A binder for this site on a transcription elongation factor from Candidatus Verstraetearchaeota faces a problem of mixed chemistry. Helix, strand and loop surfaces place nonpolar side chains close to acids, bases and backbone polar groups. Covering the first is rewarding, while stripping water from the rest is costly unless the binder offers them new partners.

The target sequence is: MGGRKRRKIIKKPPKRLPTVFACPNCGNKSISIDVKKEEGRALVRCGVCGIKAEVQISPIEDAVDAYGKFIDDYYHERKLIVAQAGS

The starting binder is a nanobody with the sequence: QVQLQESGGGLVQAGGSLRLSCAASGSTDFIFAEGWYRQAPGKEREFVAGILGRVNTHYADSVKGRFTISRDNDTVYLQMNSLKPEDTAVYYCAASTPTSGLYGSSKYYWGQGTQVTVSS

This is the structural model for those sequences.
């Protein structure tokens, strides 16, 4: 049984490359998404303006799909608020 | 679930100021939008102000320039300046928690309300 399998070399921890998306609320590239596949959901948060939401995801969906659902939820809710303010 | 608790209501003379607070607790990671509504005796509940996150604010025309909504973490504030007797009402905090995959399926939560009375 060979020692051909090498363990990962532990060096200084790599800087995490954030997967960030544009925020529809403030315009900054500051949306981060925490995908919780075991729970069938994702948590969406803007690091700048603080908007946050939960979206449901299927097992084949990932952060990009969660972002699309968040965008749909955002514009739907904003339309309702704008209608209340303008009416 | 989300629980909302208003505070800061009271009696104030016309021209005065009050600051309402709405503290959110429970499943607050899911709060999408928050706002203030008010209901005067014999009238329907009406929208006062709304905020999305910390930056995108909306106001009813009757309060523009006098009221300011703001948010700090899980607490939303309504600064009410230049108060008029017509502002007398019960003020309610509201929160929206949209559930994805079903448009129009947002859950809405309401506080118990805080009385604001503006006397001449």
């Amino acid at each position: 049984m060979g020692g051909r399998k090498r363990r990962k070399i532990i060096k200084k921890p790599p800087k995490r490359l954030p997967t960030v998306f544009a925020c529809p609320n403030c315009g900054n590239k500051s949306i981060s998404i925490d995908v919780k596949k075991e729970e069938g959901r994702a948590l969406v948060r803007c690091g700048v303006c603080g908007i946050k939401a939960e979206v449901q995801i299927s097992p084949i969906e990932d952060a990009v799909d969660a972002y699309g659902k968040f965008i749909d939820d955002y514009y739907h809710e904003r339309k309702l608020i704008v209608a209340q303010a303008g009416s | 679930q989300v629980q909302l608790q208003e505070s800061g209501g009271g009696l104030v003379q016309a021209g005065g100021s009050l600051r309402l607070s709405c503290a959110a607790s429970g499943s607050t990671d899911f709060i999408f939008a928050e706002g203030w509504y008010r209901q005067a005796p014999g009238k329907e509940r009406e929208f006062v102000a709304g905020i999305l996150g910390r930056v995108n604010t909306h106001y009813a025309d009757s309060v523009k320039g006098r009221f300011t909504i703001s948010r700090d973490n899980d607490t939303v504030y309504l600064q009410m300046n230049s108060l008029k007797p017509e502002d007398t009402a019960v003020y309610y905090c509201a929160a929206s928690t949209p559930t994805s995959g079903l448009y129009g399926s947002s859950k809405y939560y309401w506080g118990q309300g805080t009385q604001v009375t503006v006397s001449s």

Both chains are numbered sequentially, with no antibody numbering scheme. All structures and binding outcomes here are computed, and none comes from an assay. Each mutant is built on and compared with the reference, the best design so far, and its changes are carried forward only if it becomes the new reference.

## Mutant 1: N56I + P98Q

I'd call N56I + P98Q a predicted loss for binding. In the reference, Asn56 of CDR2 hydrogen-bonds to the target's Asn25 and Tyr74, and Pro98 of CDR3 rests against its Asp73. The mutant has no reliable modelled pose. Isoleucine cannot make those side-chain bonds and glutamine lacks proline's rigidity, so either could be responsible.

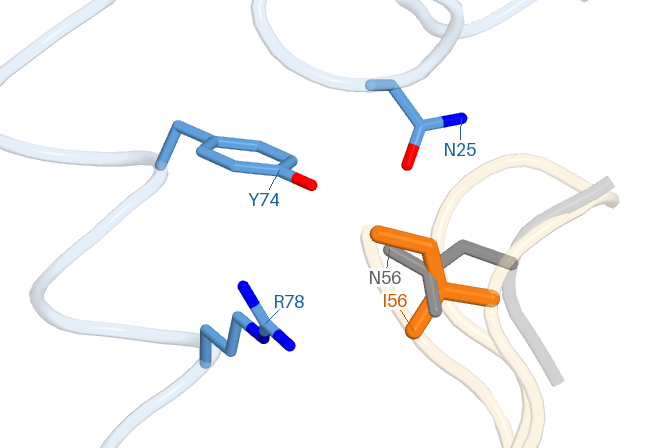
N56I beside the target's Asn25, Tyr74 and Arg78, with the old side chain gray, the new one orange and target residues blue. Only one of the repeated predictions is pictured each time, with dashes for its possible hydrogen bonds; the description keeps to bonds found in a majority of the models.

## Mutant 2: D29L + Y59F

The predicted effect of D29L + Y59F on binding is essentially nil. Asp29 in CDR1 only grazes the target's Lys52 and Ala53, and leucine finds no lasting partner. Either ring at CDR2 position 59 just brushes the target's Ala85. Both positions seem peripheral here, and the binder's Ser100 gives up a backbone contact with the target's Gln56 at no evident cost.

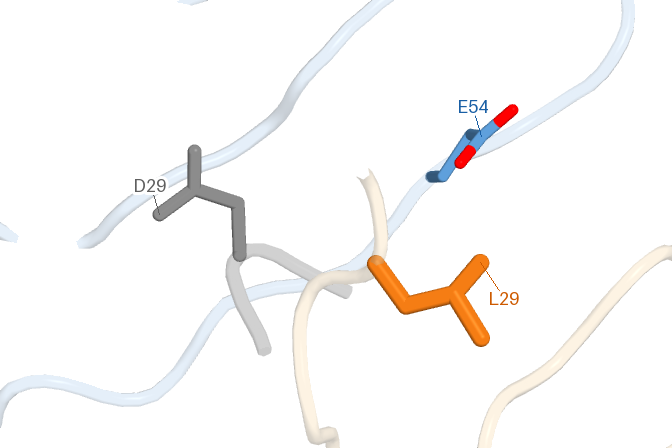
D29L near the target's Glu54, with the old binder laid onto the new pose.

## Mutant 3: T28K + I31Y + S96Q + T99D

One would expect T28K + I31Y + S96Q + T99D to bind more weakly than the reference. The binder's Thr28 and Ile31 lie by the target's Lys52, its Ser96 hydrogen-bonds to the target's Glu77, and its Thr99 skims the target's Asp73. The new placement is uncertain, but the added lysine and aspartate may each meet a like charge.

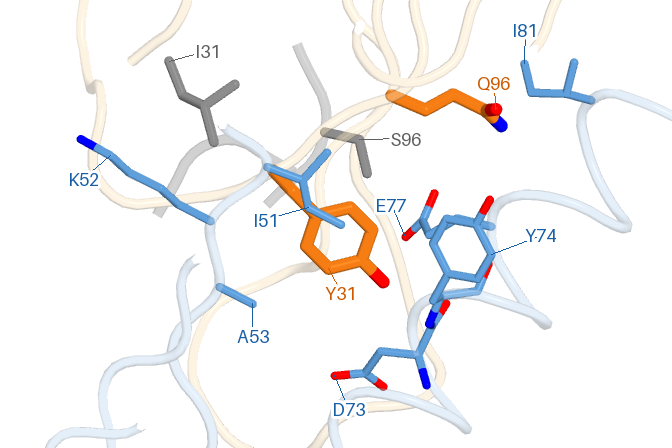
I31Y and S96Q with target residues including Lys52, Asp73 and Glu77.

## Mutant 4: F32Y + P98D

In the calculations, F32Y + P98D appears to compromise binding, and no trustworthy pose emerges. Phe32 of CDR1 normally sits between strand and helix, touching the target's Ile51, Ala53, Phe70, Asp73, Tyr74 and Glu77. A hydroxyl may be hard to accommodate there, while aspartate at binder position 98 could repel the target's Asp73.

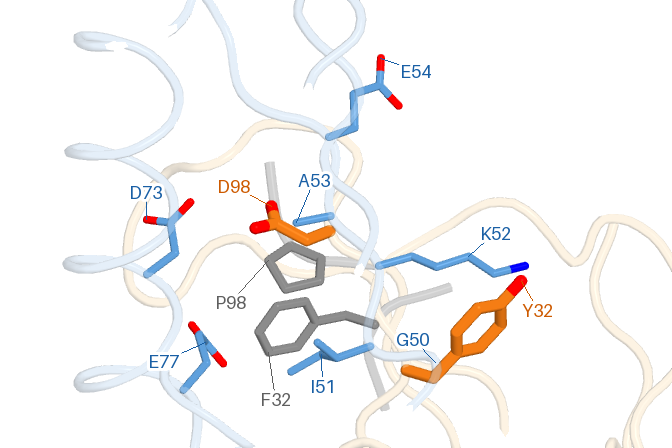
F32Y and P98D with target residues including Ile51, Ala53, Asp73 and Glu77.

## Mutant 5: V55G + H58F

Modelled with the target, V55G + H58F is seemingly a much weaker binder. In the reference's CDR2, Val55 covers the target's Cys49 and His58 leans on its Ile81. Glycine removes that cover and may loosen the loop, whereas phenylalanine seems a reasonable neighbor for isoleucine. Without a dependable pose, this division of blame is conjecture.

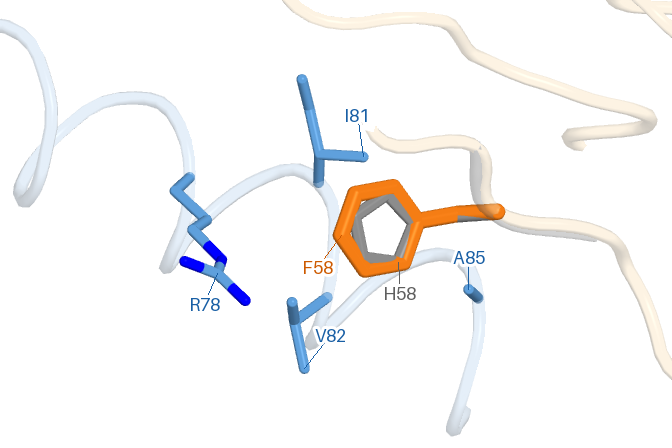
H58F laid onto the earlier design's pose, near the target's Arg78, Ile81, Val82 and Ala85.

## Mutant 6: Y103F + G104N

I'd call Y103F + G104N neutral for predicted binding. Both CDR3 residues let go of the target's His76, which Tyr103 had packed against and Gly104 had hydrogen-bonded through its backbone. The binder's Asn56 meanwhile gains a bond to the backbone of the target's Asn25. The His76 contacts seem dispensable, or at least replaceable.

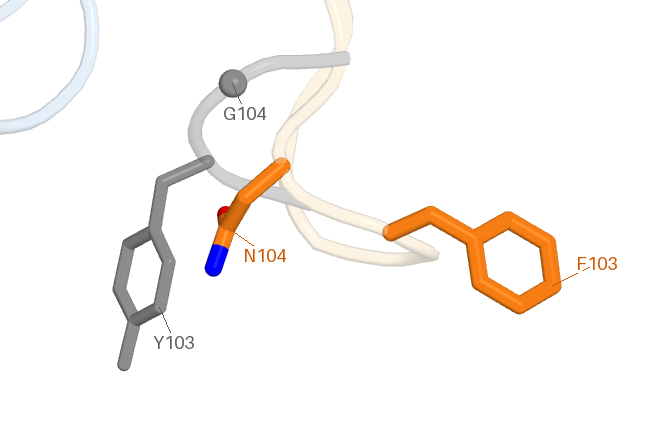
Y103F and G104N, with the old binder laid onto the new pose and no target residue close enough to draw.

## Mutant 7: F32A + H58I + S96N + Y108L

The computed effect of F32A + H58I + S96N + Y108L is unfavorable, and the binding mode is unresolved. Alanine leaves little to fill the space Phe32 occupied, a plausible cause. However, the other changes disturb the binder's contacts with the target's Ile81 and Glu77, including Tyr108's glancing one from CDR3, so none can be singled out.

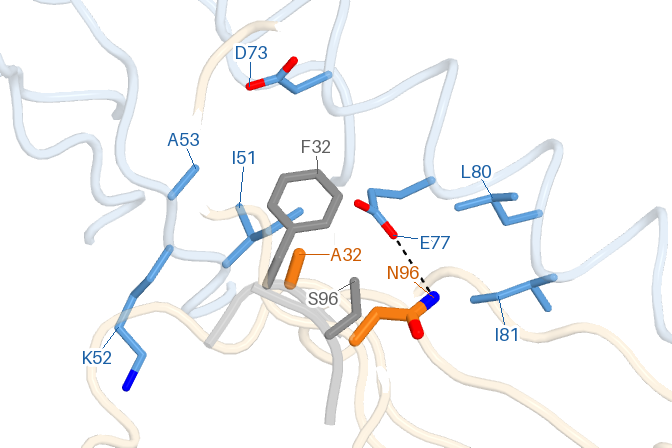
F32A and S96N with target residues including Ile51, Asp73, Glu77 and Ile81.

## Mutant 8: F30S + L52D

One would expect F30S + L52D to bind far more weakly. Leu52 of CDR2 nestles among the target's Ile51, Tyr74, Arg78 and Ile81, and its backbone hydrogen-bonds to the target's Asn25. No credible pose is found, but burying a carboxylate here would probably be costly, even beside arginine. Serine also removes the CDR1 ring lying on the target's Glu54.

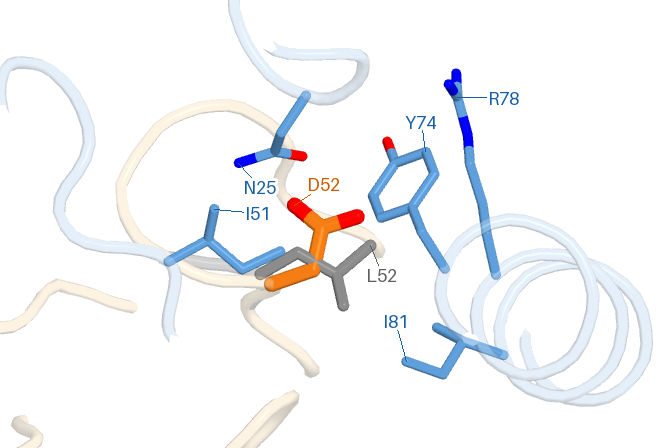
L52D laid onto the earlier design's pose, among the target's Asn25, Ile51, Tyr74, Arg78 and Ile81.

## Mutant 9: D29W + L52S

D29W + L52S appears to impair modelled binding and leaves the pose in doubt. Serine is uncharged, yet too small and polar to replace leucine against the target's Ile51 and Ile81. Lost nonpolar packing would fit both substitutions seen at binder position 52, although the bulky tryptophan at the rim may contribute.

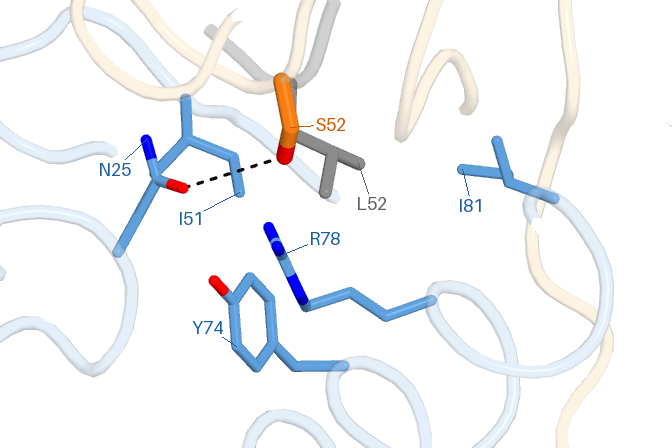
L52S with the target's Asn25, Ile51, Tyr74, Arg78 and Ile81.

## Mutant 10: I31Y + F32Y + G53S + R54E

The I31Y + F32Y + G53S + R54E mutant is predicted to be a much poorer binder, with no settled orientation. In the reference, CDR2's Gly53 skirts the target's Cys49 to Ile51, and its Arg54 hydrogen-bonds to the backbone of the target's Val48 and Cys49. Serine could crowd this approach, and glutamate cannot donate side-chain hydrogen bonds. The two CDR1 tyrosines further confound the result.

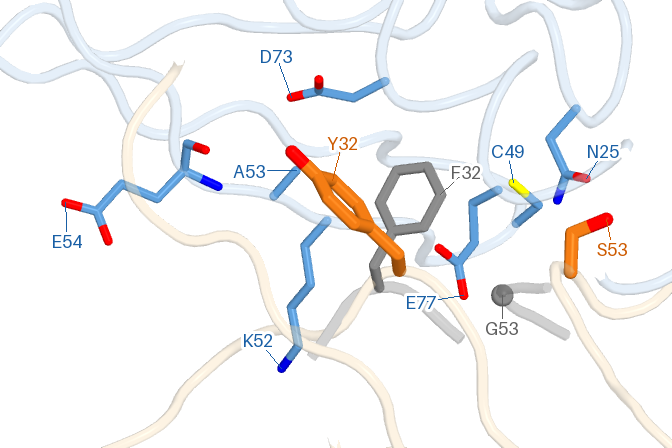
F32Y and G53S laid onto the earlier design's pose, near target residues including Asn25, Cys49, Asp73 and Glu77.

## Mutant 11: F32W + S100G

I'd count F32W + S100G as a predicted setback. Tryptophan may be too large for the space Phe32 fills, though the model cannot place the mutant well enough to tell. Glycine also removes the CDR3 serine that touches the target's Val55 and hydrogen-bonds to the backbone of its Gln56.

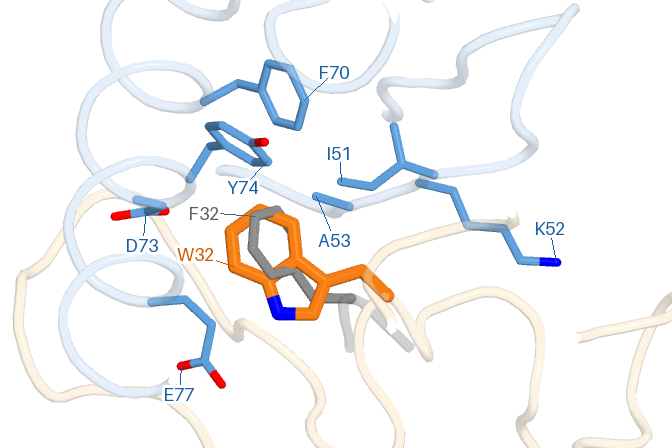
F32W among target residues including Ile51, Phe70, Asp73, Tyr74 and Glu77.

## Mutant 12: L52E + Y59S

The predicted effect of L52E + Y59S is strongly unfavorable, and no convincing complex forms in the model. The binder's Tyr59 has little target contact to lose, though it may support the nanobody's fold. Suspicion falls mainly on position 52, where glutamate, like aspartate, would bring charge against the target's Ile51 and Ile81.

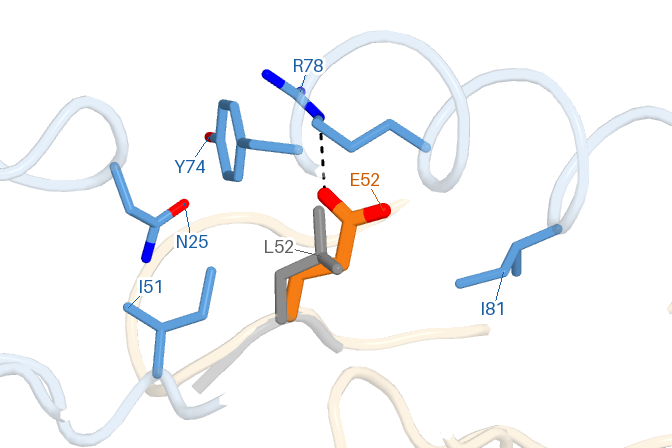
L52E with the target's Asn25, Ile51, Tyr74, Arg78 and Ile81.

## Mutant 13: D29E + Y108F

One would expect D29E + Y108F to bind less tightly, and its pose is unreliable. Both changes are conservative and at the margins, with the binder's Asp29 beside the target's Lys52 and its Tyr108 just reaching the target's Glu77 and Leu80. The contacts do not explain this result.

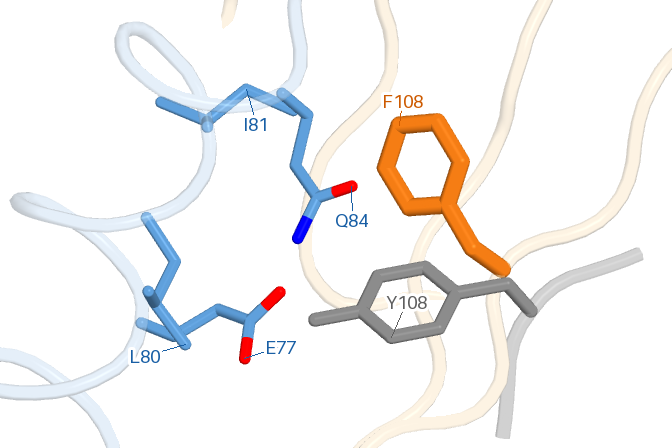
Y108F near the target's Glu77, Leu80, Ile81 and Gln84.

## Mutant 14: F32L + V55I

In the calculations, F32L + V55I appears to boost binding greatly, and it becomes the reference. The binder's Leu32 keeps the target's Ile51, Asp73, Tyr74 and Glu77 while releasing Ala53 and Phe70. Its Ile55 extends from the target's Cys49 to Asn25 and Cys26 as well. The binder's Asn56 gains a bond to the target's Asn25 backbone, and its Gly104 loses the one to His76.

Leucine may fit between strand and helix more comfortably than a ring, and isoleucine's extra carbon may cover the cysteine loops more fully. The credit belongs to the pair.

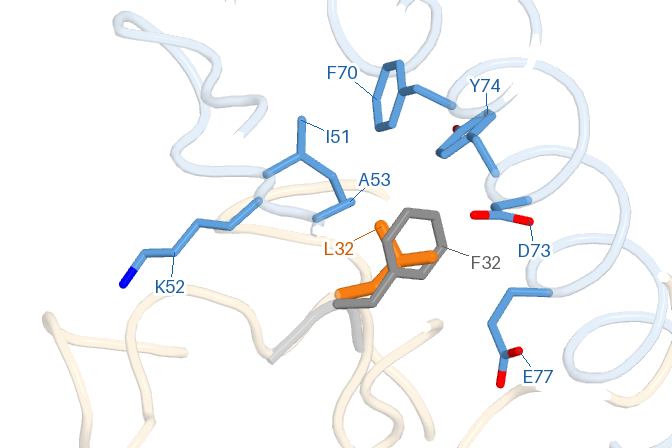
F32L among target residues including Ile51, Ala53, Phe70, Asp73, Tyr74 and Glu77.

## Mutant 15: D29H + I31N + A33P + G104N

Modelled with the target, D29H + I31N + A33P + G104N is seemingly far weaker, with no well-defined pose. In the current reference, Asp29 forms a salt bridge with the target's Lys52, which histidine would probably forfeit. Asparagine at 31 and proline at 33 could also distort CDR1 around Leu32. G104N was tolerated in mutant 6, making it a less likely cause.

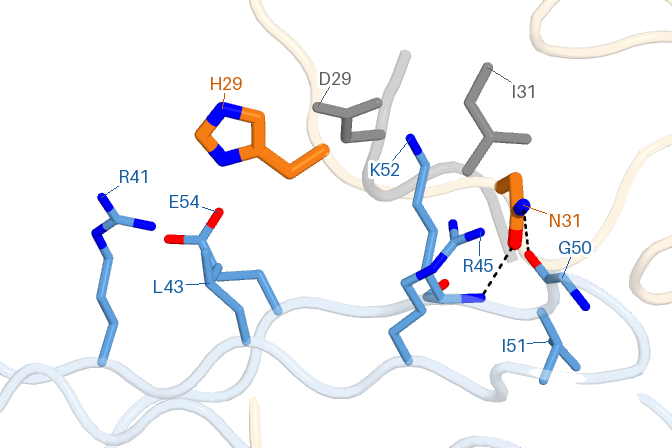
D29H and I31N with target residues including Ile51, Lys52 and Glu54.

## Mutant 16: F30Y + R54L + H58F + G104T

I'd call F30Y + R54L + H58F + G104T a predicted gain, and it becomes the reference. The binder's Tyr30 adds a hydrogen bond to its packing on the target's Glu54. Leu54 gives up arginine's bond to the target's Val48, but keeps the backbone pairing with Cys49 and also touches Gly50. Phe58 spreads across the target's Arg78, Ile81 and Val82, while Thr104 has no stable partner. Elsewhere, the binder's Tyr103 engages the target's Asp72, and its Asn56 releases the target's Tyr74.

Broader nonpolar contact on the helix may help, though no change is isolated. The presence of H58F here suggests that V55G was the liability in mutant 5, albeit on a different background.

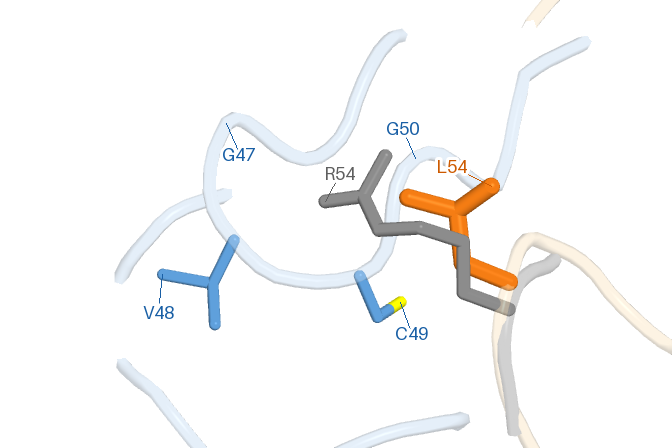
R54L beside the target's Gly47, Val48, Cys49 and Gly50.

## Mutant 17: T28N + L54I

The computed effect of T28N + L54I on binding is unfavorable. The binder's Asn28 lacks threonine's backbone bond to the target's Lys52, and Ile54 pairs with the backbone of the target's Asn25 instead of Cys49, packing on Cys26. The whole pose shifts: the binder's Tyr30 leaves the target's Glu54 and its Leu32 leaves Ile51, and new contacts with Asn25 and Ile81 apparently do not compensate. Branching close to the backbone may make isoleucine awkward here, though T28N could equally drive the shift.

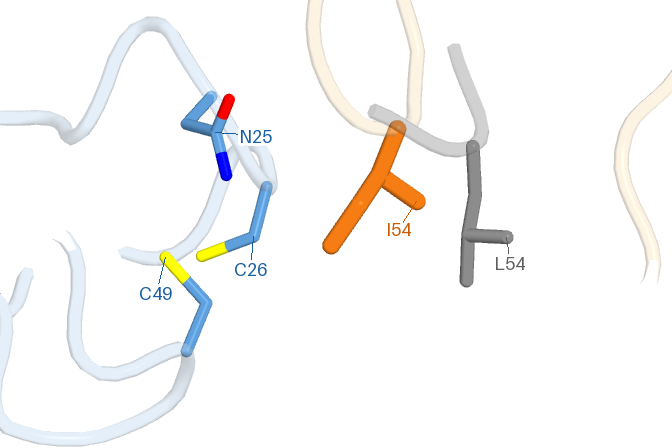
L54I with the target's Asn25, Cys26 and Cys49, the old binder laid onto the new pose.

## Mutant 18: L54N + Y108V

One would expect L54N + Y108V to bind more tightly, and it becomes the reference. The binder's Asn54 retains its backbone pairing and packing with the target's Cys49, and framework Arg71 gains a hydrogen bond to the target's Gly50 backbone. Val108 drops the bond that Tyr108 had by now formed with the target's Glu77, and the binder's Ser100 and Tyr103 lose theirs to Gln56 and Asp72.

These contacts only partly explain the gain. Since arginine, leucine and asparagine all support the Cys49 pairing, backbone geometry probably matters more at position 54 than hydrophobicity.

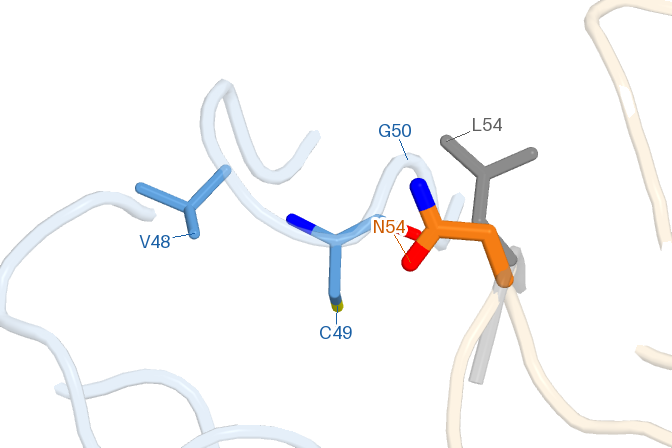
L54N beside the target's Val48, Cys49 and Gly50.

## Mutant 19: L52G + N56K

L52G + N56K appears to compromise modelled binding severely, and the mutant cannot be placed with confidence. Glycine removes the binder's packing against the target's Ile51, Tyr74, Arg78 and Ile81. Lysine is unlikely to reproduce Asn56's bonds to both the side chain and backbone of the target's Asn25, and it brings positive charge near the target's Arg78.

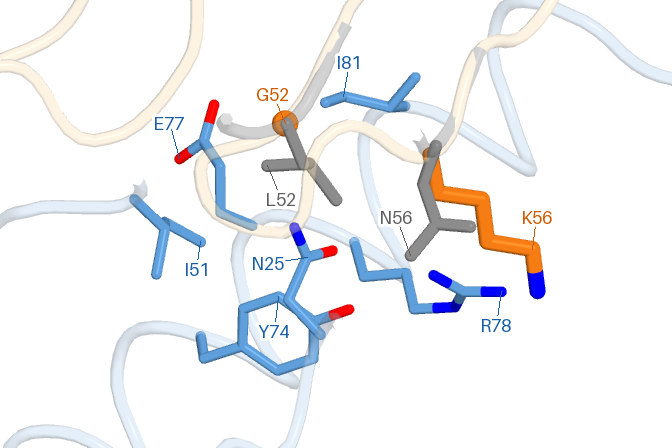
L52G and N56K laid onto the earlier design's pose, with target residues including Asn25, Ile51, Tyr74, Arg78 and Ile81.

## What this target wants

The best design is mutant 18, which has a confidently modelled interface and is predicted to bind far better than the start. It carries F30Y + F32L + R54N + V55I + H58F + G104T + Y108V.

Its sequence is: QVQLQESGGGLVQAGGSLRLSCAASGSTDYILAEGWYRQAPGKEREFVAGILGNINTFYADSVKGRFTISRDNDTVYLQMNSLKPEDTAVYYCAASTPTSGLYTSSKVYWGQGTQVTVSS

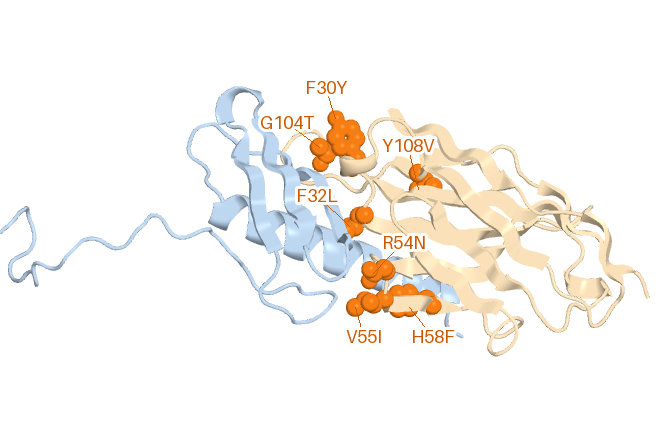
The whole final complex, with the target pale blue, the binder pale orange and side chains that differ from the start as orange spheres.

The predictions favor an interface carried by CDR1 and CDR2, although every mutant combines changes and single-residue preferences remain inferences. At the center, they favor medium-sized aliphatic side chains: Leu52 against the target's Ile51, Tyr74, Arg78 and Ile81, Leu32 against its Ile51, Asp73 and Glu77, and Ile55 over its Asn25, Cys26 and Cys49. Aromatic rings suit the flanks, with Tyr30 on the target's Glu54, Phe58 on its helix and framework Phe47 on its Gln84 and Ala85.

Around this core, the favored designs keep well-placed polar partners. The binder's Asn56 bonds to the target's Asn25, its position 54 backbone pairs with Cys49, its Ser96 bonds to Glu77, and its Thr28 backbone and Asp74 hold Lys52. CDR3 positions 103 and 104 seem more forgiving.

The predictions disfavor small or charged residues at binder position 52, alanine or enlarged rings at 32, glycine at 55, replacement of Asn56, added acids near the target's Asp73, and changes that pull the binder's backbone away from the target's Cys49 and Lys52.